Fitting a Minibinder to V-type Proton ATPase Subunit E

A binder for this site has to cover a largely helical surface of alanines, leucines, isoleucines and phenylalanines while accommodating the lysines and aspartates among them. Burying nonpolar side chains is generally favorable, but taking water away from a charge is costly unless a polar partner replaces it. The target is V-type proton ATPase subunit E from Fretibacterium, and the binder is a 64-residue protein that meets it with two helices.

Target sequence: MSLADIKAKITAEAQEQIKELEAQNKAHIDEITRRSDAEVKAIRDSYKTRLAQEEPEVLKRREIVAELDAKKVDLGVKQRLVNEAFDAALTKLADLTGDKYIDFVGTLMDKAVVTGKETVLVGQNEKHITSSWLDDYNAAHNTSLTLSDKRLAISGGFVLRNERIDINCSWEMLLKDIRPDIEPAVIKKMFP

Starting binder sequence: SDEDEGLPPDERWRRRREDRAERVEEFLAAAQRGEDLVDLIVDFVYADSADGLRDIIDHRAAQQ

Predicted structure:
Amino acid sequence: MSLADIKAKITAEAQEQIKELEAQNKAHIDEITRRSDAEVKAIRDSYKTRLAQEEPEVLKRREIVAELDAKKVDLGVKQRLVNEAFDAALTKLADLTGDKYIDFVGTLMDKAVVTGKETVLVGQNEKHITSSWLDDYNAAHNTSLTLSDKRLAISGGFVLRNERIDINCSWEMLLKDIRPDIEPAVIKKMFP
Amino acid sequence: SDEDEGLPPDERWRRRREDRAERVEEFLAAAQRGEDLVDLIVDFVYADSADGLRDIIDHRAAQQ
Repeated sequence: MSLADIKAKITAEAQEQIKELEAQNKAHIDEITRRSDAEVKAIRDSYKTRLAQEEPEVLKRREIVAELDAKKVDLGVKQRLVNEAFDAALTKLADLTGDKYIDFVGTLMDKAVVTGKETVLVGQNEKHITSSWLDDYNAAHNTSLTLSDKRLAISGGFVLRNERIDINCSWEMLLKDIRPDIEPAVIKKMFP
Repeated sequence: SDEDEGLPPDERWRRRREDRAERVEEFLAAAQRGEDLVDLIVDFVYADSADGLRDIIDHRAAQQ
């Protein structure tokens, strides 16, 4: 037996082992699929048997519940991705550069101030609405706003407090307010 | 806008809802053109708040 004959035998044996492993893998996948399909069918058949024995009204409710359960996973993924888009928008608002952030805050404050004596509350990580900035704002607008020592769980913007109510101009509240109006368009863009 | 300040509160609120609806159409059109969705959401918040913040505040207070 030559060295070439021995190498050819080893190669042929290796190829046969690969072929057997591939067949075993396919058989495992086929069995997993078969078991899954059988389990799904058994669950559905069990529900159908019970529904056939019940009043039509109860049957209809149970069929709707079963269909909603099957769709719940798909809706959960889509809702998570939409939430991530709005969370990214919130982060981008929180990271606005100084001039844009301050311009936005000034615009919001001009519209939100009622008495001119409100207390301004800001988030824990606020970097732009400072006592110095607020002093400049007060001088320019002839107001007497004060910056609170209390910090809020907000990513940006502010809350104005007077004795009776809070006016919430936080990024979280502004996004929450517009979200129902634009969410259908966001969904349509993300999932055409 | 300044024109809206002379209207009754319920009429101002209705006008702002119509303006927002138009802005939503523009938002969808921009998104369909391939503009960045996150940037569009940020720009929408700014434009909507700059034009209609008072009306939104009054609406929320009335619901409480």

Every structure and every effect on binding described here is computed, not measured. Each candidate is made from the running best, initially the starting binder, and compared with it. Substitutions always refer to the binder.

The first candidate is G34Y, which in silico should sharply lower affinity. The loop glycine only grazes target K189, and the tyrosine finds no lasting partner. Meanwhile binder F27 loses its packing against target I182, A185 and V186. Glycine allows backbone angles that other residues resist, so replacing it may distort the loop and displace the first helix. The starting binder remains the running best.

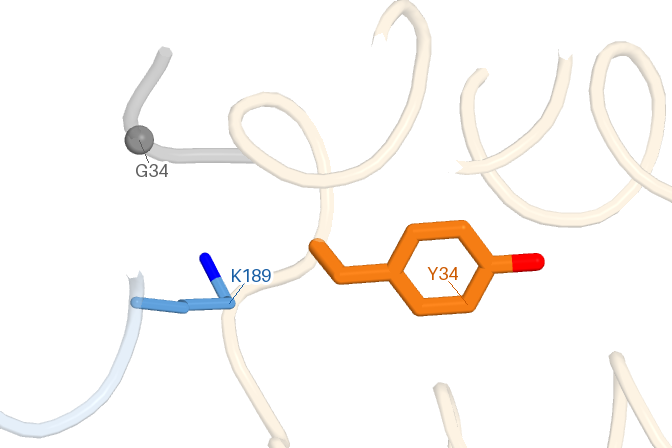
G34Y near target K189, with the old binder laid onto the new pose, the old residue in gray, the new in orange and the target in blue. In every panel, a dashed line is a polar contact in that particular model; the text goes by what most predictions agree on, which may be fewer bonds.

Once D51T is introduced, the predicted interaction stays about as strong. Neither side chain at this position in the second helix holds a contact with the target, which probably explains why removing the charge matters little. D51 stays.

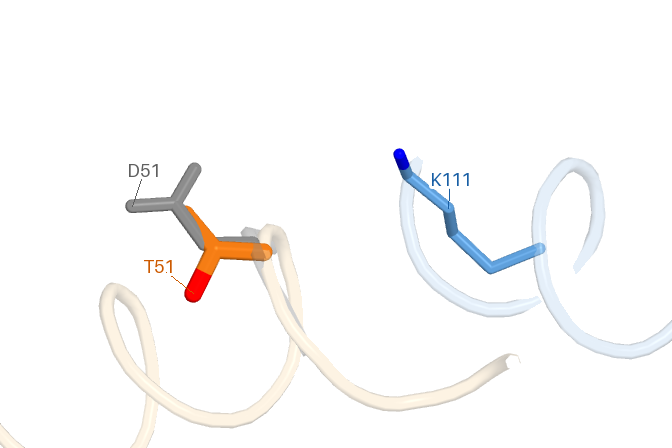
D51T, shown with target K111.

Taken on its own, D48E appears neutral for predicted binding. In the second helix, the aspartate rests against target I178, close to the like charge of target D177. Glutamate keeps the packing and avoids that close approach, so the repulsion seems to be a minor cost. The substitution is not kept.

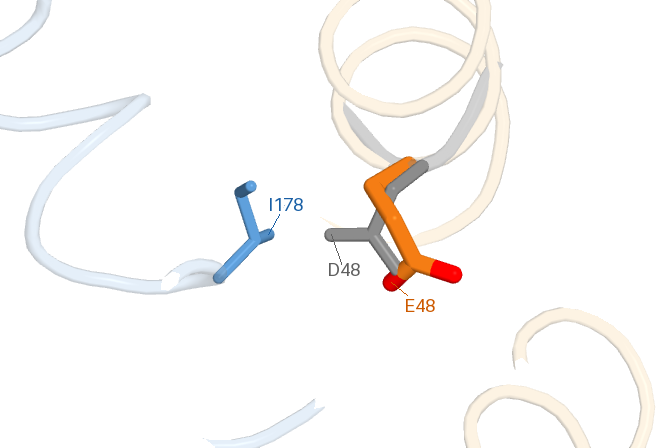
D48E, shown with target I178.

Next, A50V is modeled, and it appears to leave binding essentially unaffected. The alanine, also in the second helix, brushes target T107 and K111. Valine settles against T107, but binder L53 loses contact with K111, and the gain and loss may cancel. A50 stays.

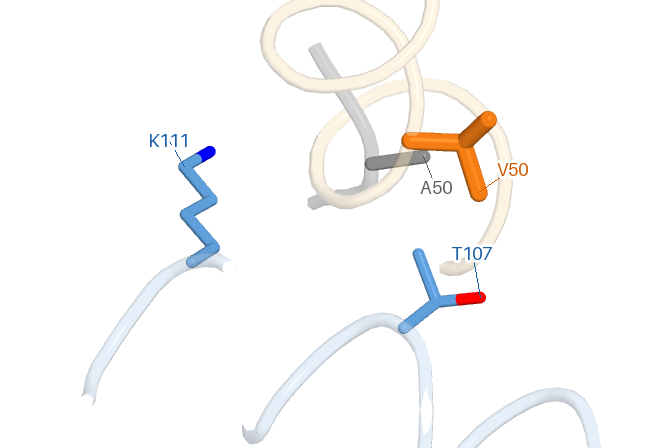
A50V with target T107 and K111.

For Y46M, the predicted binding outlook is positive. The tyrosine, midway along the second helix, hydrogen-bonds to target D103 and lies against F104. Methionine gives up the hydrogen bond but reaches target L93, L96 and K100 as well as F104, and binder V45 now also meets L93. A flexible nonpolar chain seems to fit this patch better than a rigid ring. This candidate becomes the running best.

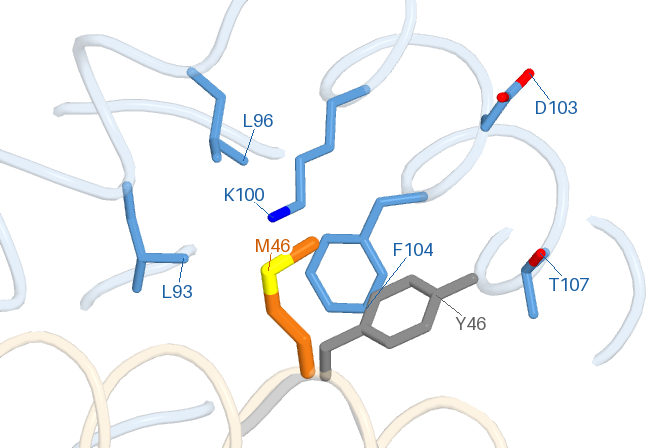
Y46M among target L93, L96, K100, D103, F104 and T107.

For S49A, the computed change in binding is negligible. Serine and alanine both touch target F104 and L174 from the second helix, suggesting that the hydroxyl contributes little. S49 is retained.

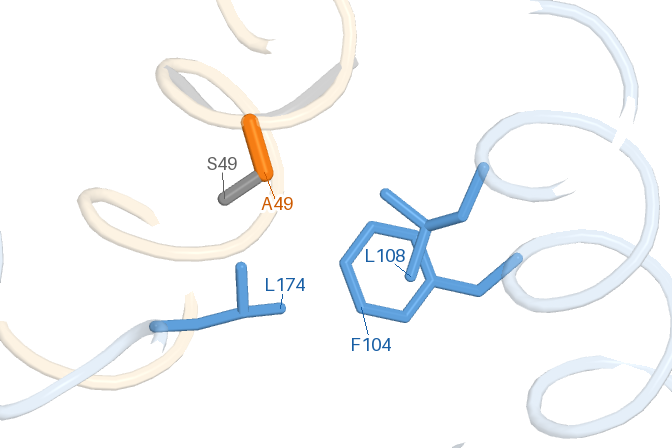
S49A with target F104, L108 and L174.

In silico, V38M together with A50E should hardly alter affinity. Early in the second helix, valine contacts target A88 and A89, whereas methionine contacts A85, A88 and K92. Glutamate keeps the backbone hydrogen bond that A50 now makes to target K111 and adds packing against target F104 and T107. Binder I41, however, loses target A85. The new contacts bring no net predicted benefit, and neither substitution is carried forward.

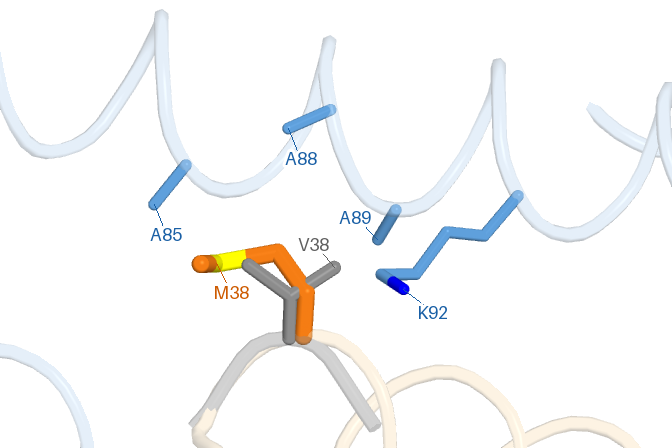
V38M with target A85, A88, A89 and K92.

Once I41W is introduced, the modeled interaction weakens greatly. From the second helix, isoleucine sits among target A85, F86, A89, I182 and V186. Tryptophan touches all of these plus L175 and R179, while binder D48 comes away from target I178. The bulky ring probably props the surfaces apart, showing how a residue can touch more and fit less well. It is discarded.

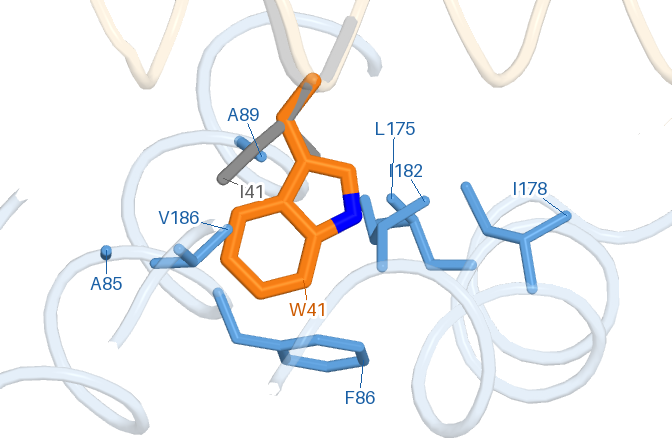
I41W among target A85, F86, A89, L175, I178, I182 and V186.

Taken on its own, I41L appears to favor binding in the predictions. Leucine keeps target A85, F86, A89 and I182 but lets go of V186, as does binder L37. In the first helix, binder V24 shifts from target D181 to I182, and binder L28 gains target K189. Leucine matches isoleucine in size, so its different branching or greater preference for helices may seat the binder better. The running best now carries Y46M and I41L.

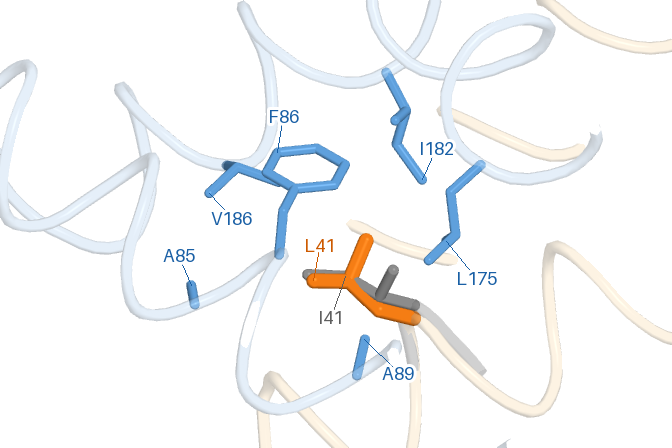
I41L among target A85, F86, A89, L175, I182 and V186.

The pair L41P and I56R is modeled next, and it appears to impair binding severely. Beforehand, L41 fills its nonpolar pocket and I56, late in the second helix, touches target D177. Afterward the binder cannot be placed reliably, so there are no new contacts to interpret. Proline plausibly disrupts the helix, but its effect cannot be separated from the arginine's. Both are dropped.

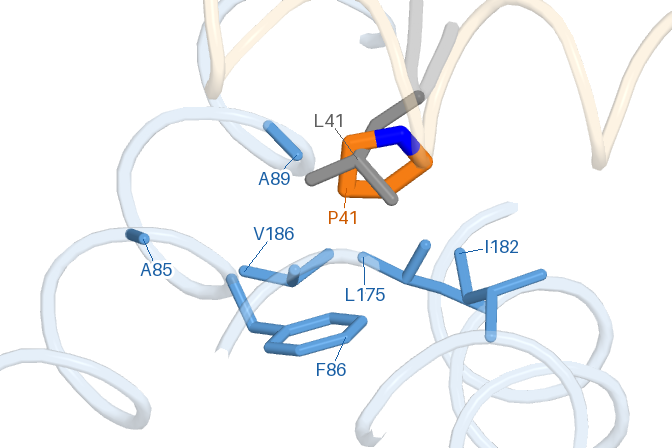
L41P with target A85, F86, A89, L175, I182 and V186.

For D19R, the computed binding outlook is neutral. Neither residue at this first-helix position engages the target steadily. Binder L28 loses target K189 and binder R60 loses target M173, apparently at little cost. The running best is unchanged.

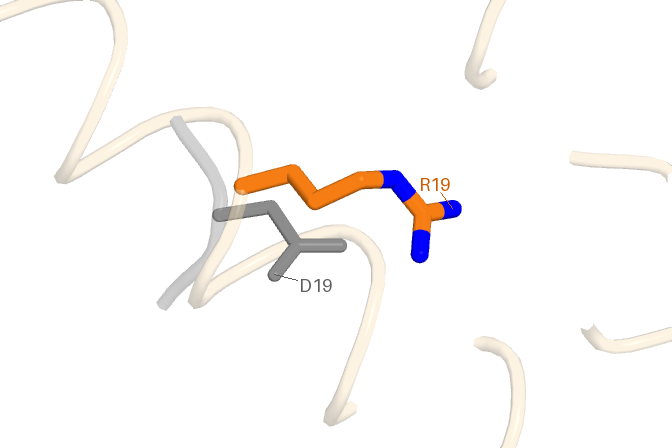
D19R, with no target residue near enough to draw.

For R16F with R54E, the predicted change in binding is an increase. Position 16, in the first helix, has no stable target contact before or after. In the second helix, R54 hydrogen-bonds to the backbone of target K111, whereas E54 packs against that lysine, where a negative charge may be more welcome. Binder D36 gains a salt bridge to target K92, and binder R60 a hydrogen bond to the backbone of target N168. Target D177 loses both its salt bridge to binder R20 and its closeness to the like charge of binder D48. Neither substitution can be credited alone, and both enter the running best.

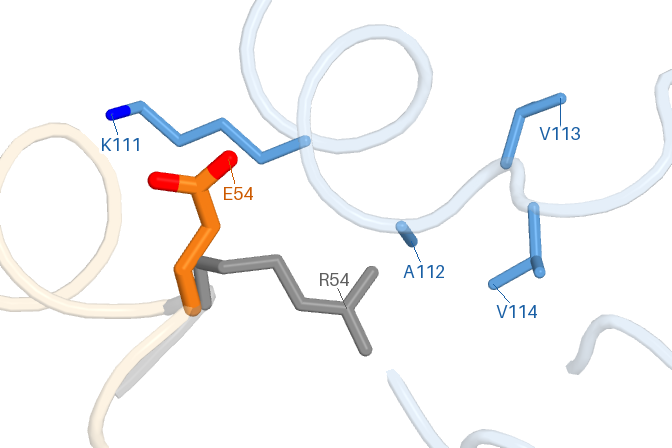
R54E with target K111, A112, V113 and V114.

In silico, R20N should lower affinity drastically. From the first helix, the arginine forms a salt bridge with target D181, hydrogen-bonds to the backbone of D177 and lies along I178 and D181. With asparagine, no dependable bound arrangement emerges. The short, neutral side chain presumably lacks the reach and charge needed here, and R20 stays.

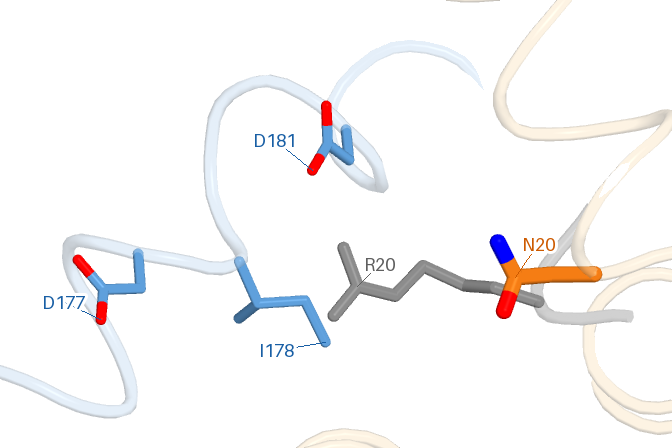
R20N with target D177, I178 and D181.

Once V24H is introduced, the predicted interaction becomes much weaker. Valine rests on target I182, and histidine adds A185. Although binder L37 and L41 regain target V186, binder R20 loses its hydrogen bond to target D177, and binder L28 loses target K188 and K189. The larger polar ring may push the first helix out of position. V24 is retained.

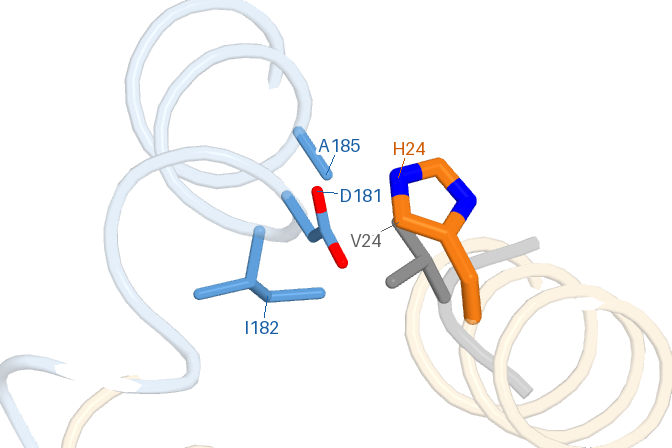
V24H with target D181, I182 and A185.

Taken together, L41I and M46E appear to disfavor modeled binding. Isoleucine touches the same residues as leucine, but glutamate keeps only target F104, giving up L93, L96 and K100. Binder V24 slips from target I182 back to D181, binder L28 loses target K189, and binder D36 loses its salt bridge. Binder R20 regains its bridge to target D177, and binder L37 its contact with target V186. A charge probably suits the leucine-lined patch poorly, but isoleucine has already ranked below leucine at position 41, so both may contribute. Neither is kept.

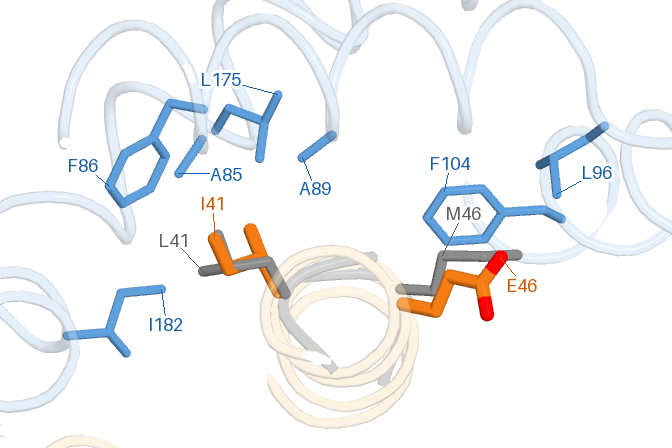
L41I and M46E with target A85, F86, A89, L96, F104, L175 and I182.

The best design in the series carries R16F, I41L, Y46M and R54E. It ranks far above the starting binder in predicted binding, and its interface is modeled with confidence.

Final binder sequence: SDEDEGLPPDERWRRFREDRAERVEEFLAAAQRGEDLVDLLVDFVMADSADGLEDIIDHRAAQQ

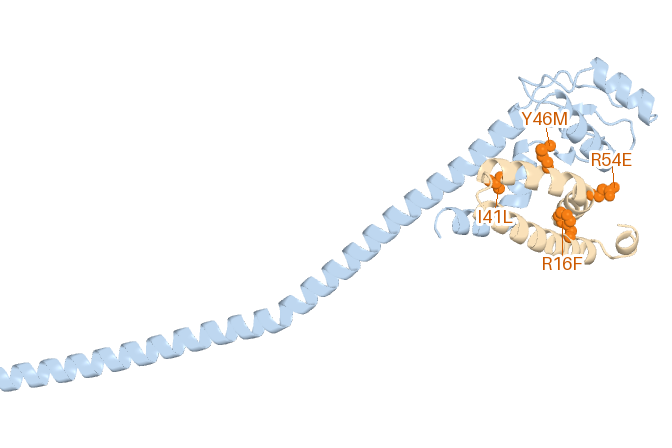
The final complex, with the target pale blue, the binder pale orange and the side chains that differ from the start as orange spheres.

The predictions favor a nonpolar face on the binder's second helix, made of L37, V38, L41, V42, F44, V45 and M46. Among the residues tried, position 41 does best with leucine against target A85, F86, A89 and I182, and position 46 with flexible methionine against target L93, L96 and F104. On the first helix, a compact nonpolar residue at 24 joins F27 and L28 in covering the target from I182 to K189.

Around this core, the predictions favor a long, positive side chain at binder position 20, facing target D177 and D181. Binder D36 and D39 pair with target K92, and F16 and E54 are supported only as a pair. Binder positions 19, 38 and 48 through 51 tolerate the substitutions tried without gaining from them. The changes predicted to be worth avoiding are a bulky replacement for loop G34, a short neutral residue at 20, histidine at 24 and tryptophan at 41, and probably also proline at 41 and a negative charge at 46.